# Side-chain requirements for a nanobody against a fungal ToxB-like protein

A surface that mixes charged side chains, exposed backbone and hydrophobic groups poses a difficult problem for a binder. Covering the hydrophobic groups is favorable, but polar atoms that lose their surrounding water need new hydrogen-bond partners. The site examined here presented such a mixture across its strands and loops. It belonged to a ToxB-like N-terminal ascomycota domain-containing protein from the Colletotrichum gloeosporioides species complex, and the sequence used may represent a single domain.

Target sequence: MRATLLVILTTCFAGVTIAQQTACQIELLNINQEVVDSVCIPCDSTRAMRDATAPHGAVNYQVHVDSNCGVGLDRGNLVNGATFRSAGPCTP

Starting nanobody (VHH) sequence: QVQLVESGGGLVQPRGSLRLSCAASGFTFSLYWMSWYRQAPGKEREMVSTISHNGSYKNYSDSVKGRFTISRDNAKNTVYLHMNSLKPEDTAVYYCNANPGNKNPWGQGTQVTVSS

Predicted structure:
Amino acid sequence: MRATLLVILTTCFAGVTIAQQTACQIELLNINQEVVDSVCIPCDSTRAMRDATAPHGAVNYQVHVDSNCGVGLDRGNLVNGATFRSAGPCTP
Amino acid sequence: QVQLVESGGGLVQPRGSLRLSCAASGFTFSLYWMSWYRQAPGKEREMVSTISHNGSYKNYSDSVKGRFTISRDNAKNTVYLHMNSLKPEDTAVYYCNANPGNKNPWGQGTQVTVSS
């Protein structure tokens, strides 16, 4: 009874550090390390990101931010030496 | 140095099942999303599934949705692809990689052949 409730409250306290981050600013960089797109992506969401500088025409990515603000592609793969970078929390 | 070793492929009959494994080393596996890709002769490599670093998010291509299941075991640095209801069009070399995996070489892959 009391231990179970305390565990739930402790989890809620750990979950209350949730004010910590509900969205992440994600930057897409080209091979020259230039930021070519920047999008504020809510956790557990997918947003399109675009490299208009790509040498054979613009490349679109479907970028997902998971519940811990980890970043991955929903499909496809990075091409042309592109990378992602987190630029910290943001307000969408 | 990064290594990705795929295994578990083989020759199977239609509607059969296979479980692929990918053993990863040379990076902190639990910090990365992992994905499965496949490449059939004469076609471009395509992603078939992806899984977030803790497994809370999974996605599948339309062609495999409902038939394939991705999973991971971070204690073993291994990602799996359980393939059910296999069809001849699933014939390909299957590869794993981190997602995004811009620094990682591809492994040798594992051949899956579904007889017709």

All structures and binding outcomes were computed, and no measurement of affinity supports them. Residues are numbered sequentially along each chain, without an antibody numbering scheme.

In the starting model, nanobody W33 in CDR1 lay against target H64, D66, V71 and G72 and hydrogen-bonded to D66. In CDR2, S52 and H53 also met target D66, while Y57 and N59 engaged target D74. Framework M47 rested on target R75. From CDR3, N99, P100 and N102 covered target G72, L73, L78 and F84. Each step edited the current lead, the best design so far, and was compared with it. Edits always refer to nanobody residues.

## CDR2 beside the target aspartates

Step 1 combined N54R and Y57S in CDR2, and predicted binding was sharply reduced. N54 had only grazed target S67 and N68, whereas Y57 had contacted target H64 and D74 and hydrogen-bonded to D74. The variant could not be placed reliably on the target. Serine lacks tyrosine's ring and reach, but its effect could not be separated from that of the bulky, charged arginine.

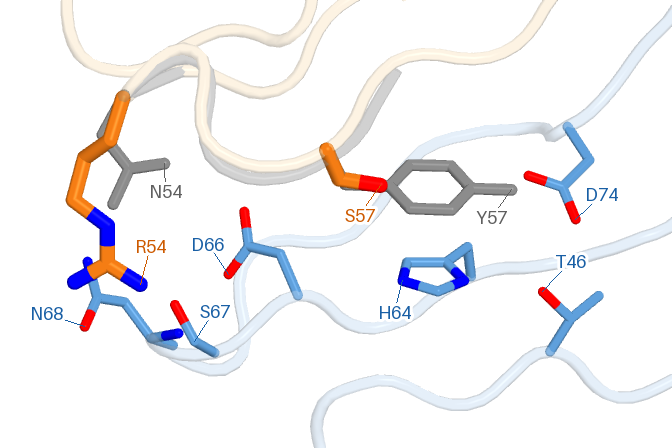
N54R and Y57S laid onto the earlier pose near target H64, D66, S67, N68 and D74, with old side chains gray, new ones orange and target residues blue. The close-ups each come from a single predicted structure, whose polar contacts are dashed; only those that persist from model to model count as bonds in the text.

In step 2, Y57T alone caused a large predicted loss, again without a dependable pose. Threonine retains a hydroxyl but holds it near the backbone, so it probably could not both cover target H64 and reach D74. The starting design remained the current lead.

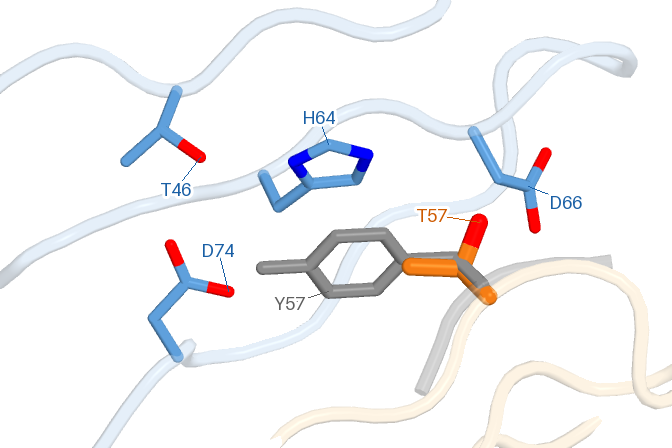
Y57T laid onto the earlier pose beside target T46, H64, D66 and D74.

## The CDR3 edge

With G101Y in step 3, predicted affinity increased. The CDR3 glycine had brushed target N77, and the tyrosine made only marginal contact with target L78. New interactions appeared elsewhere: nanobody Y37 hydrogen-bonded to target N77, M47 contacted target L73, and N102 contacted target G81. Replacing a flexible glycine may have settled the loop and improved the surrounding fit. Y101 was carried forward.

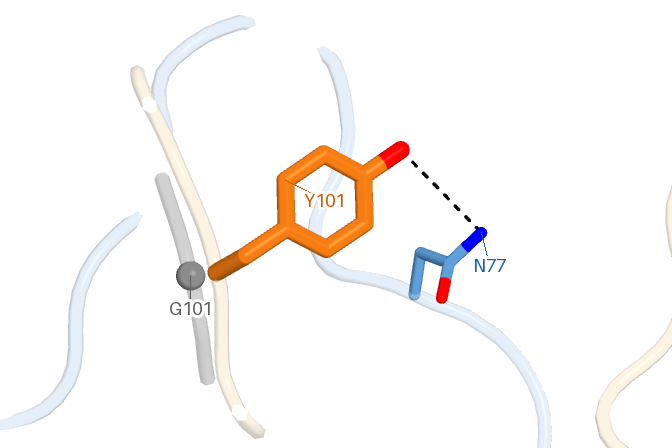
G101Y shown with target N77.

## CDR2 at target D74

Step 4 paired K58I with N59K, and predicted binding was improved. Neither residue at position 58 touched the target consistently. N59 had hydrogen-bonded to the backbone of target D74, whereas K59 lay against that residue. A positive charge near an aspartate is plausibly favorable, although no salt bridge was identified and neither edit was tested alone.

Nanobody Y37 exchanged its hydrogen bond to target N77 for one to the G76 backbone, and W33 and H53 lost their hydrogen bonds to target D66. Both edits entered the current lead.

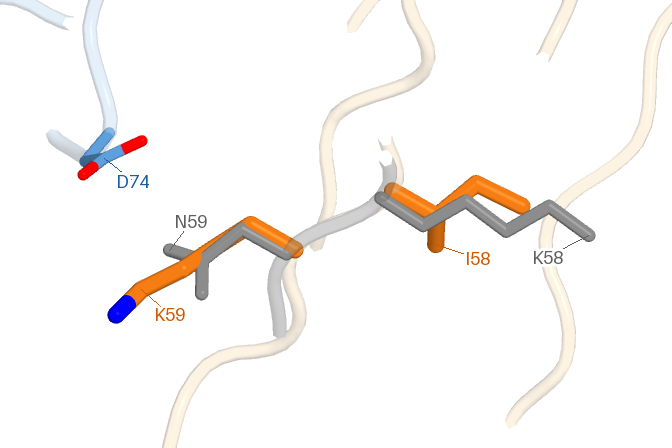
N59K and K58I shown with target D74.

## CDR3 over the hydrophobic patch

The Y101Q and N102F edits of step 5 were predicted to destabilize the complex greatly. Y101 had grazed target L78, while Q101 contacted target V71 and hydrogen-bonded to its backbone. N102 had rested on target L78 and T83, but F102 kept only a light contact with T83.

Nanobody W33 and H53 regained hydrogen bonds to target D66, and H53 added one to N68. However, N99 lost its contacts with target G72 and L73, including the backbone hydrogen bond. The new polar contacts apparently did not compensate for this disruption of CDR3, and the pair was discarded.

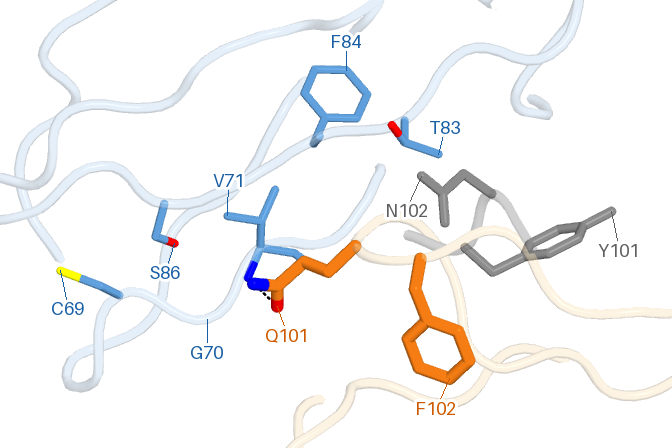
Y101Q and N102F near target G70, V71, T83 and F84, with the old binder laid onto the new pose.

Step 6 introduced N99M, with a large predicted loss and no reliable pose. N99 had fitted against target G72 and L73 and hydrogen-bonded to the L73 backbone. Methionine is longer and lacks the side-chain amide, which suggested that this position needed a compact polar group despite the neighboring leucine.

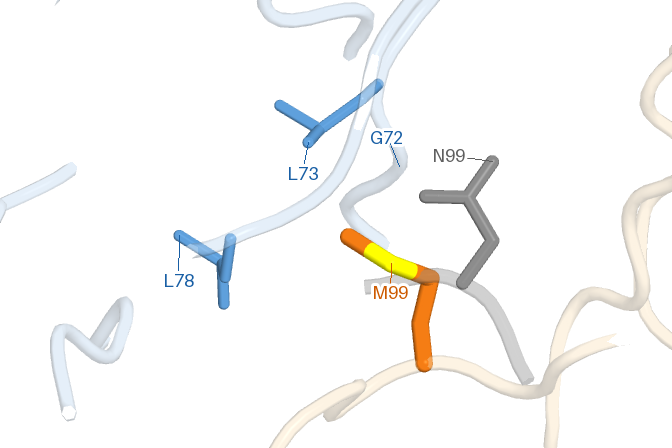
N99M laid onto the earlier pose beside target G72, L73 and L78.

Predicted affinity decreased steeply with P100T in step 7. The proline had contacted target V71, G72, L73, L78 and F84, and the threonine variant could not be positioned with confidence. Proline offers a nonpolar ring and restricts the backbone, and either property could have suited this largely hydrophobic patch. P100 was retained.

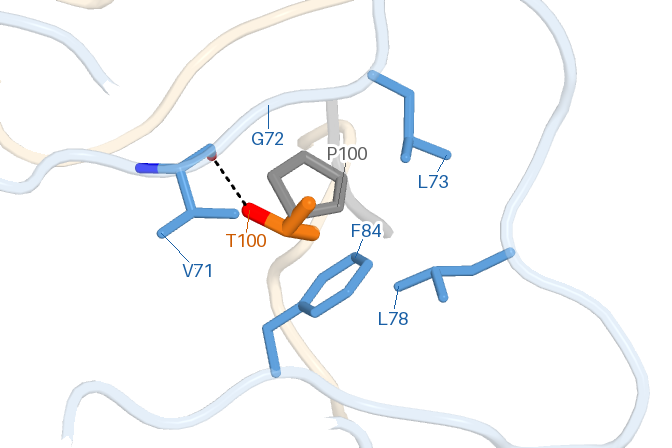
P100T shown with target V71, G72, L73, L78 and F84.

## Aromatic residues along the target strands

In step 8, Y57F strongly reduced predicted binding. Phenylalanine preserved the contact with target H64 but lacked the hydroxyl that had bonded to target D74. Nanobody K59 also came close to the like-charged target R75. Restored hydrogen bonds from nanobody W33 to target D66 and from Y37 to target N77 did not offset these changes. The ring alone was evidently insufficient.

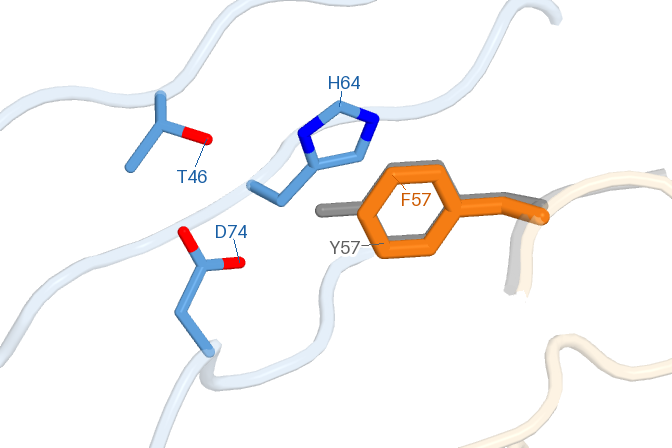
Y57F shown with target T46, H64 and D74.

A large predicted loss followed W33E and Y101Q in step 9, and no credible pose emerged. W33 had spread across target H64, D66, G70, V71 and G72, while Y101 had only brushed target L78. Glutamate removed a broad aromatic surface and would have put negative charge near target D66. That was a plausible cause, but the accompanying Y101Q prevented a firm assignment.

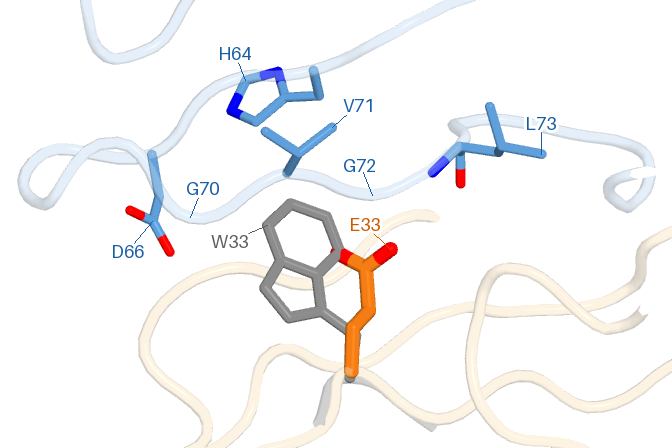
W33E laid onto the earlier pose near target H64, D66, G70, V71 and G72.

Y57W, in step 10, was predicted to destabilize the complex severely. No dependable pose replaced the one in which tyrosine met target H64 and D74. Tryptophan is aromatic and can donate a hydrogen bond, but its larger ring carries the donor in a different position and probably fitted poorly. The current lead stayed as it was.

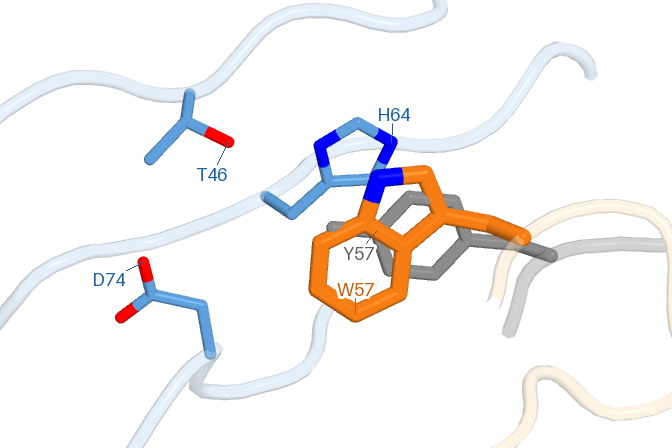
Y57W shown with target T46, H64 and D74.

## CDR2 at target D66

Step 11 introduced S52N and yielded a predicted gain. In the current lead, S52 had only just reached target D66, whereas N52 formed a hydrogen bond to it. The longer side chain presumably brought an amide donor within range of the aspartate, which had lost its bonds to nanobody W33 and H53 in step 4. N52 was carried forward.

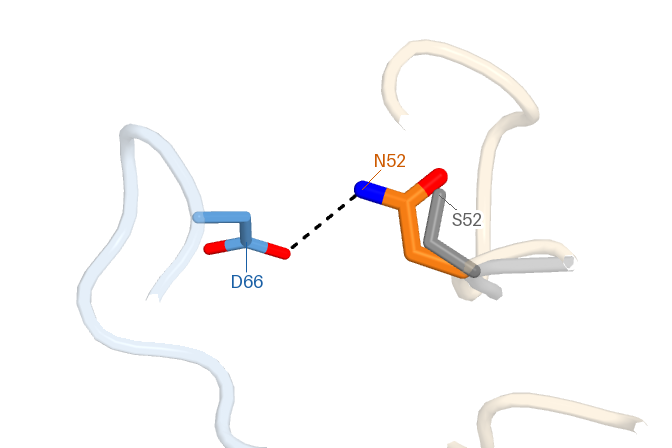
S52N shown with target D66.

## The CDR2 and CDR3 contact surfaces

When P100T was repeated on the new lead in step 12, predicted binding was reduced, though less severely than before. Proline had contacted target L73, L78 and F84, while threonine met G72 and F84, giving up both leucines. Nanobody N99 gained a backbone-to-backbone hydrogen bond with target L78 but lost contact with G72. Nanobody W33 also separated from target G70, and M47 from target D74. This fitted the inference that proline supported both local packing and loop shape.

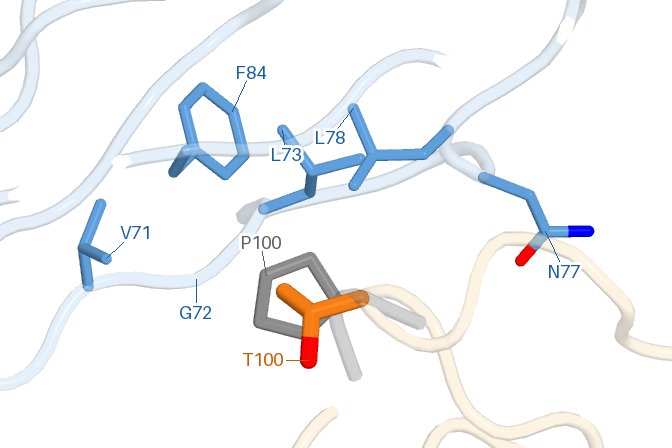
P100T shown with target G72, L73, L78 and F84.

With Y57H in step 13, predicted affinity decreased greatly. Like tyrosine, histidine contacted target H64 and hydrogen-bonded to D74, but the pose shifted. Nanobody W33 lost target G70 and V71, and N99 lost target G72. The shorter side chain may have kept its contacts only by displacing the rest of the interface. Taken together, the variants at position 57 suggested a need for tyrosine's particular ring size and donor reach.

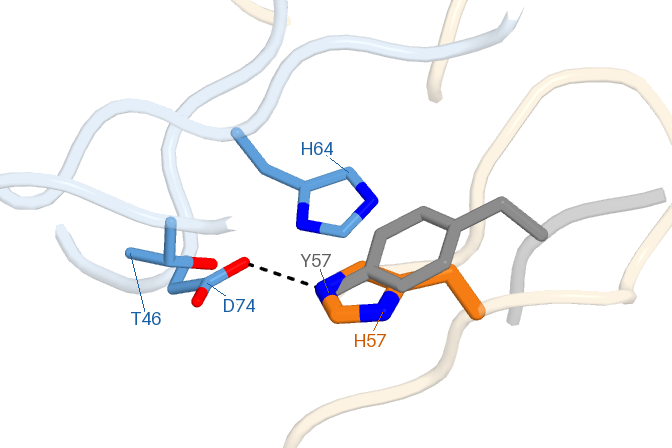
Y57H shown with target T46, H64 and D74.

Step 14 made the edit N52V, which caused a large predicted loss and left the pose unresolved. Valine has no side-chain donor to replace the hydrogen bond to target D66. Because serine had been tolerated without that bond, placing a branched, nonpolar group beside the carboxylate probably carried an additional cost.

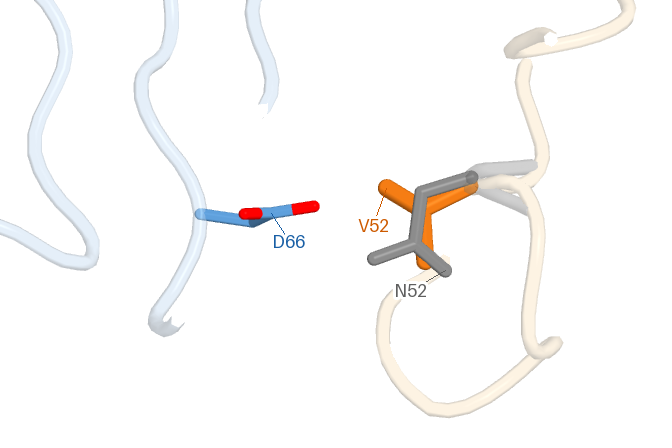
N52V laid onto the earlier pose beside target D66.

Combining S56N in CDR2 with P100T in step 15 reduced predicted binding. S56 had made no consistent target contact, and N56 only skimmed target D66, S67 and N68. T100 again met target G72 and F84 in place of proline's L73, L78 and F84. The result resembled step 12, with no sign that N56 rescued the threonine, and neither edit was kept.

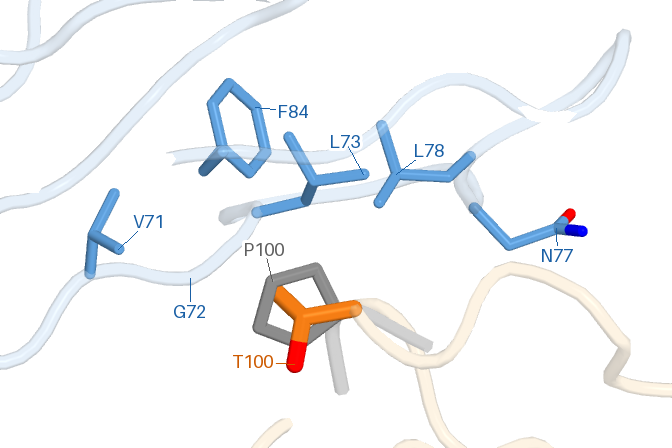
P100T shown with target V71, G72, L73, N77, L78 and F84.

In step 16, Y101F was predicted to destabilize the complex greatly, and no trustworthy pose was obtained. Y101 had touched target N77 and L78 only lightly, so its contacts did not explain why removing the hydroxyl mattered so much.

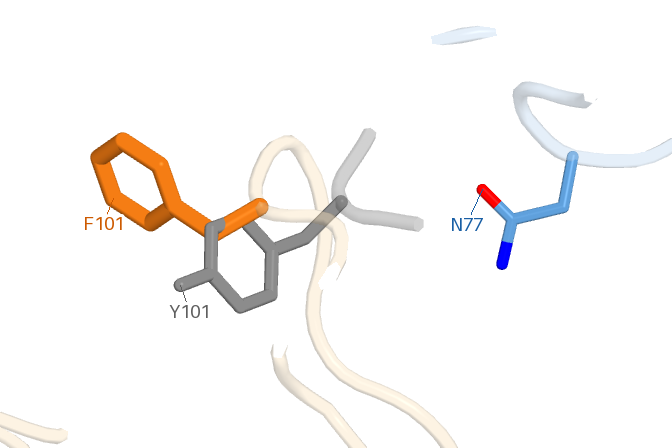
Y101F laid onto the earlier pose near target N77.

## The resulting interface

The best design was the lead established in step 11, carrying S52N, K58I, N59K and G101Y. Its predicted binding was greatly improved over the start, although the modelled interface was only moderately confident.

Final nanobody sequence: QVQLVESGGGLVQPRGSLRLSCAASGFTFSLYWMSWYRQAPGKEREMVSTINHNGSYIKYSDSVKGRFTISRDNAKNTVYLHMNSLKPEDTAVYYCNANPYNKNPWGQGTQVTVSS

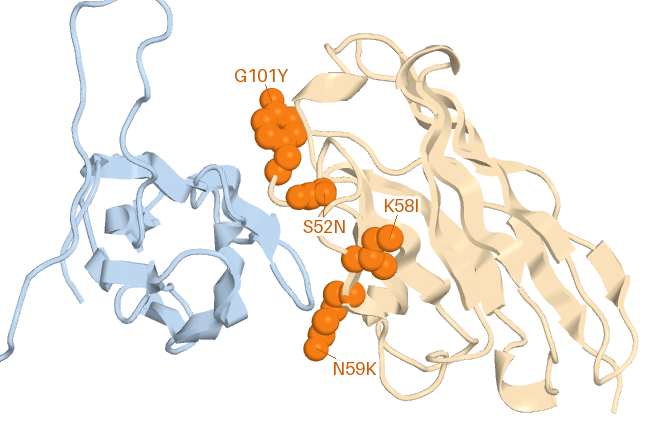
The whole final complex, with the target pale blue, the nanobody pale orange and side chains that differ from the start as orange spheres.

Along the target strands, the predictions favored a broad aromatic at nanobody position 33, where tryptophan covered target H64, D66 and G70 through G72, although it was never replaced alone. They favored precisely placed donors at the target aspartates: N52 for D66, and Y57, with its ring against H64, for D74. Nanobody M47 lay against target D74 and R75, and K59 against D74, but the lysine was supported only together with I58.

In CDR3, the predictions favored the compact amide of N99 at the target L73 backbone and the rigid, nonpolar P100 against target L73, L78 and F84. Nanobody N102 contacted target L78 and G81 and hydrogen-bonded to the A82 backbone. Tyrosine was preferred at position 101 despite little direct contact.

The predictions disfavored valine at position 52, methionine at 99, threonine at 100, phenylalanine at 101 and every tested replacement of Y57. They also argued against accepting new hydrogen bonds at the cost of the packing made by nanobody W33, N99 and P100.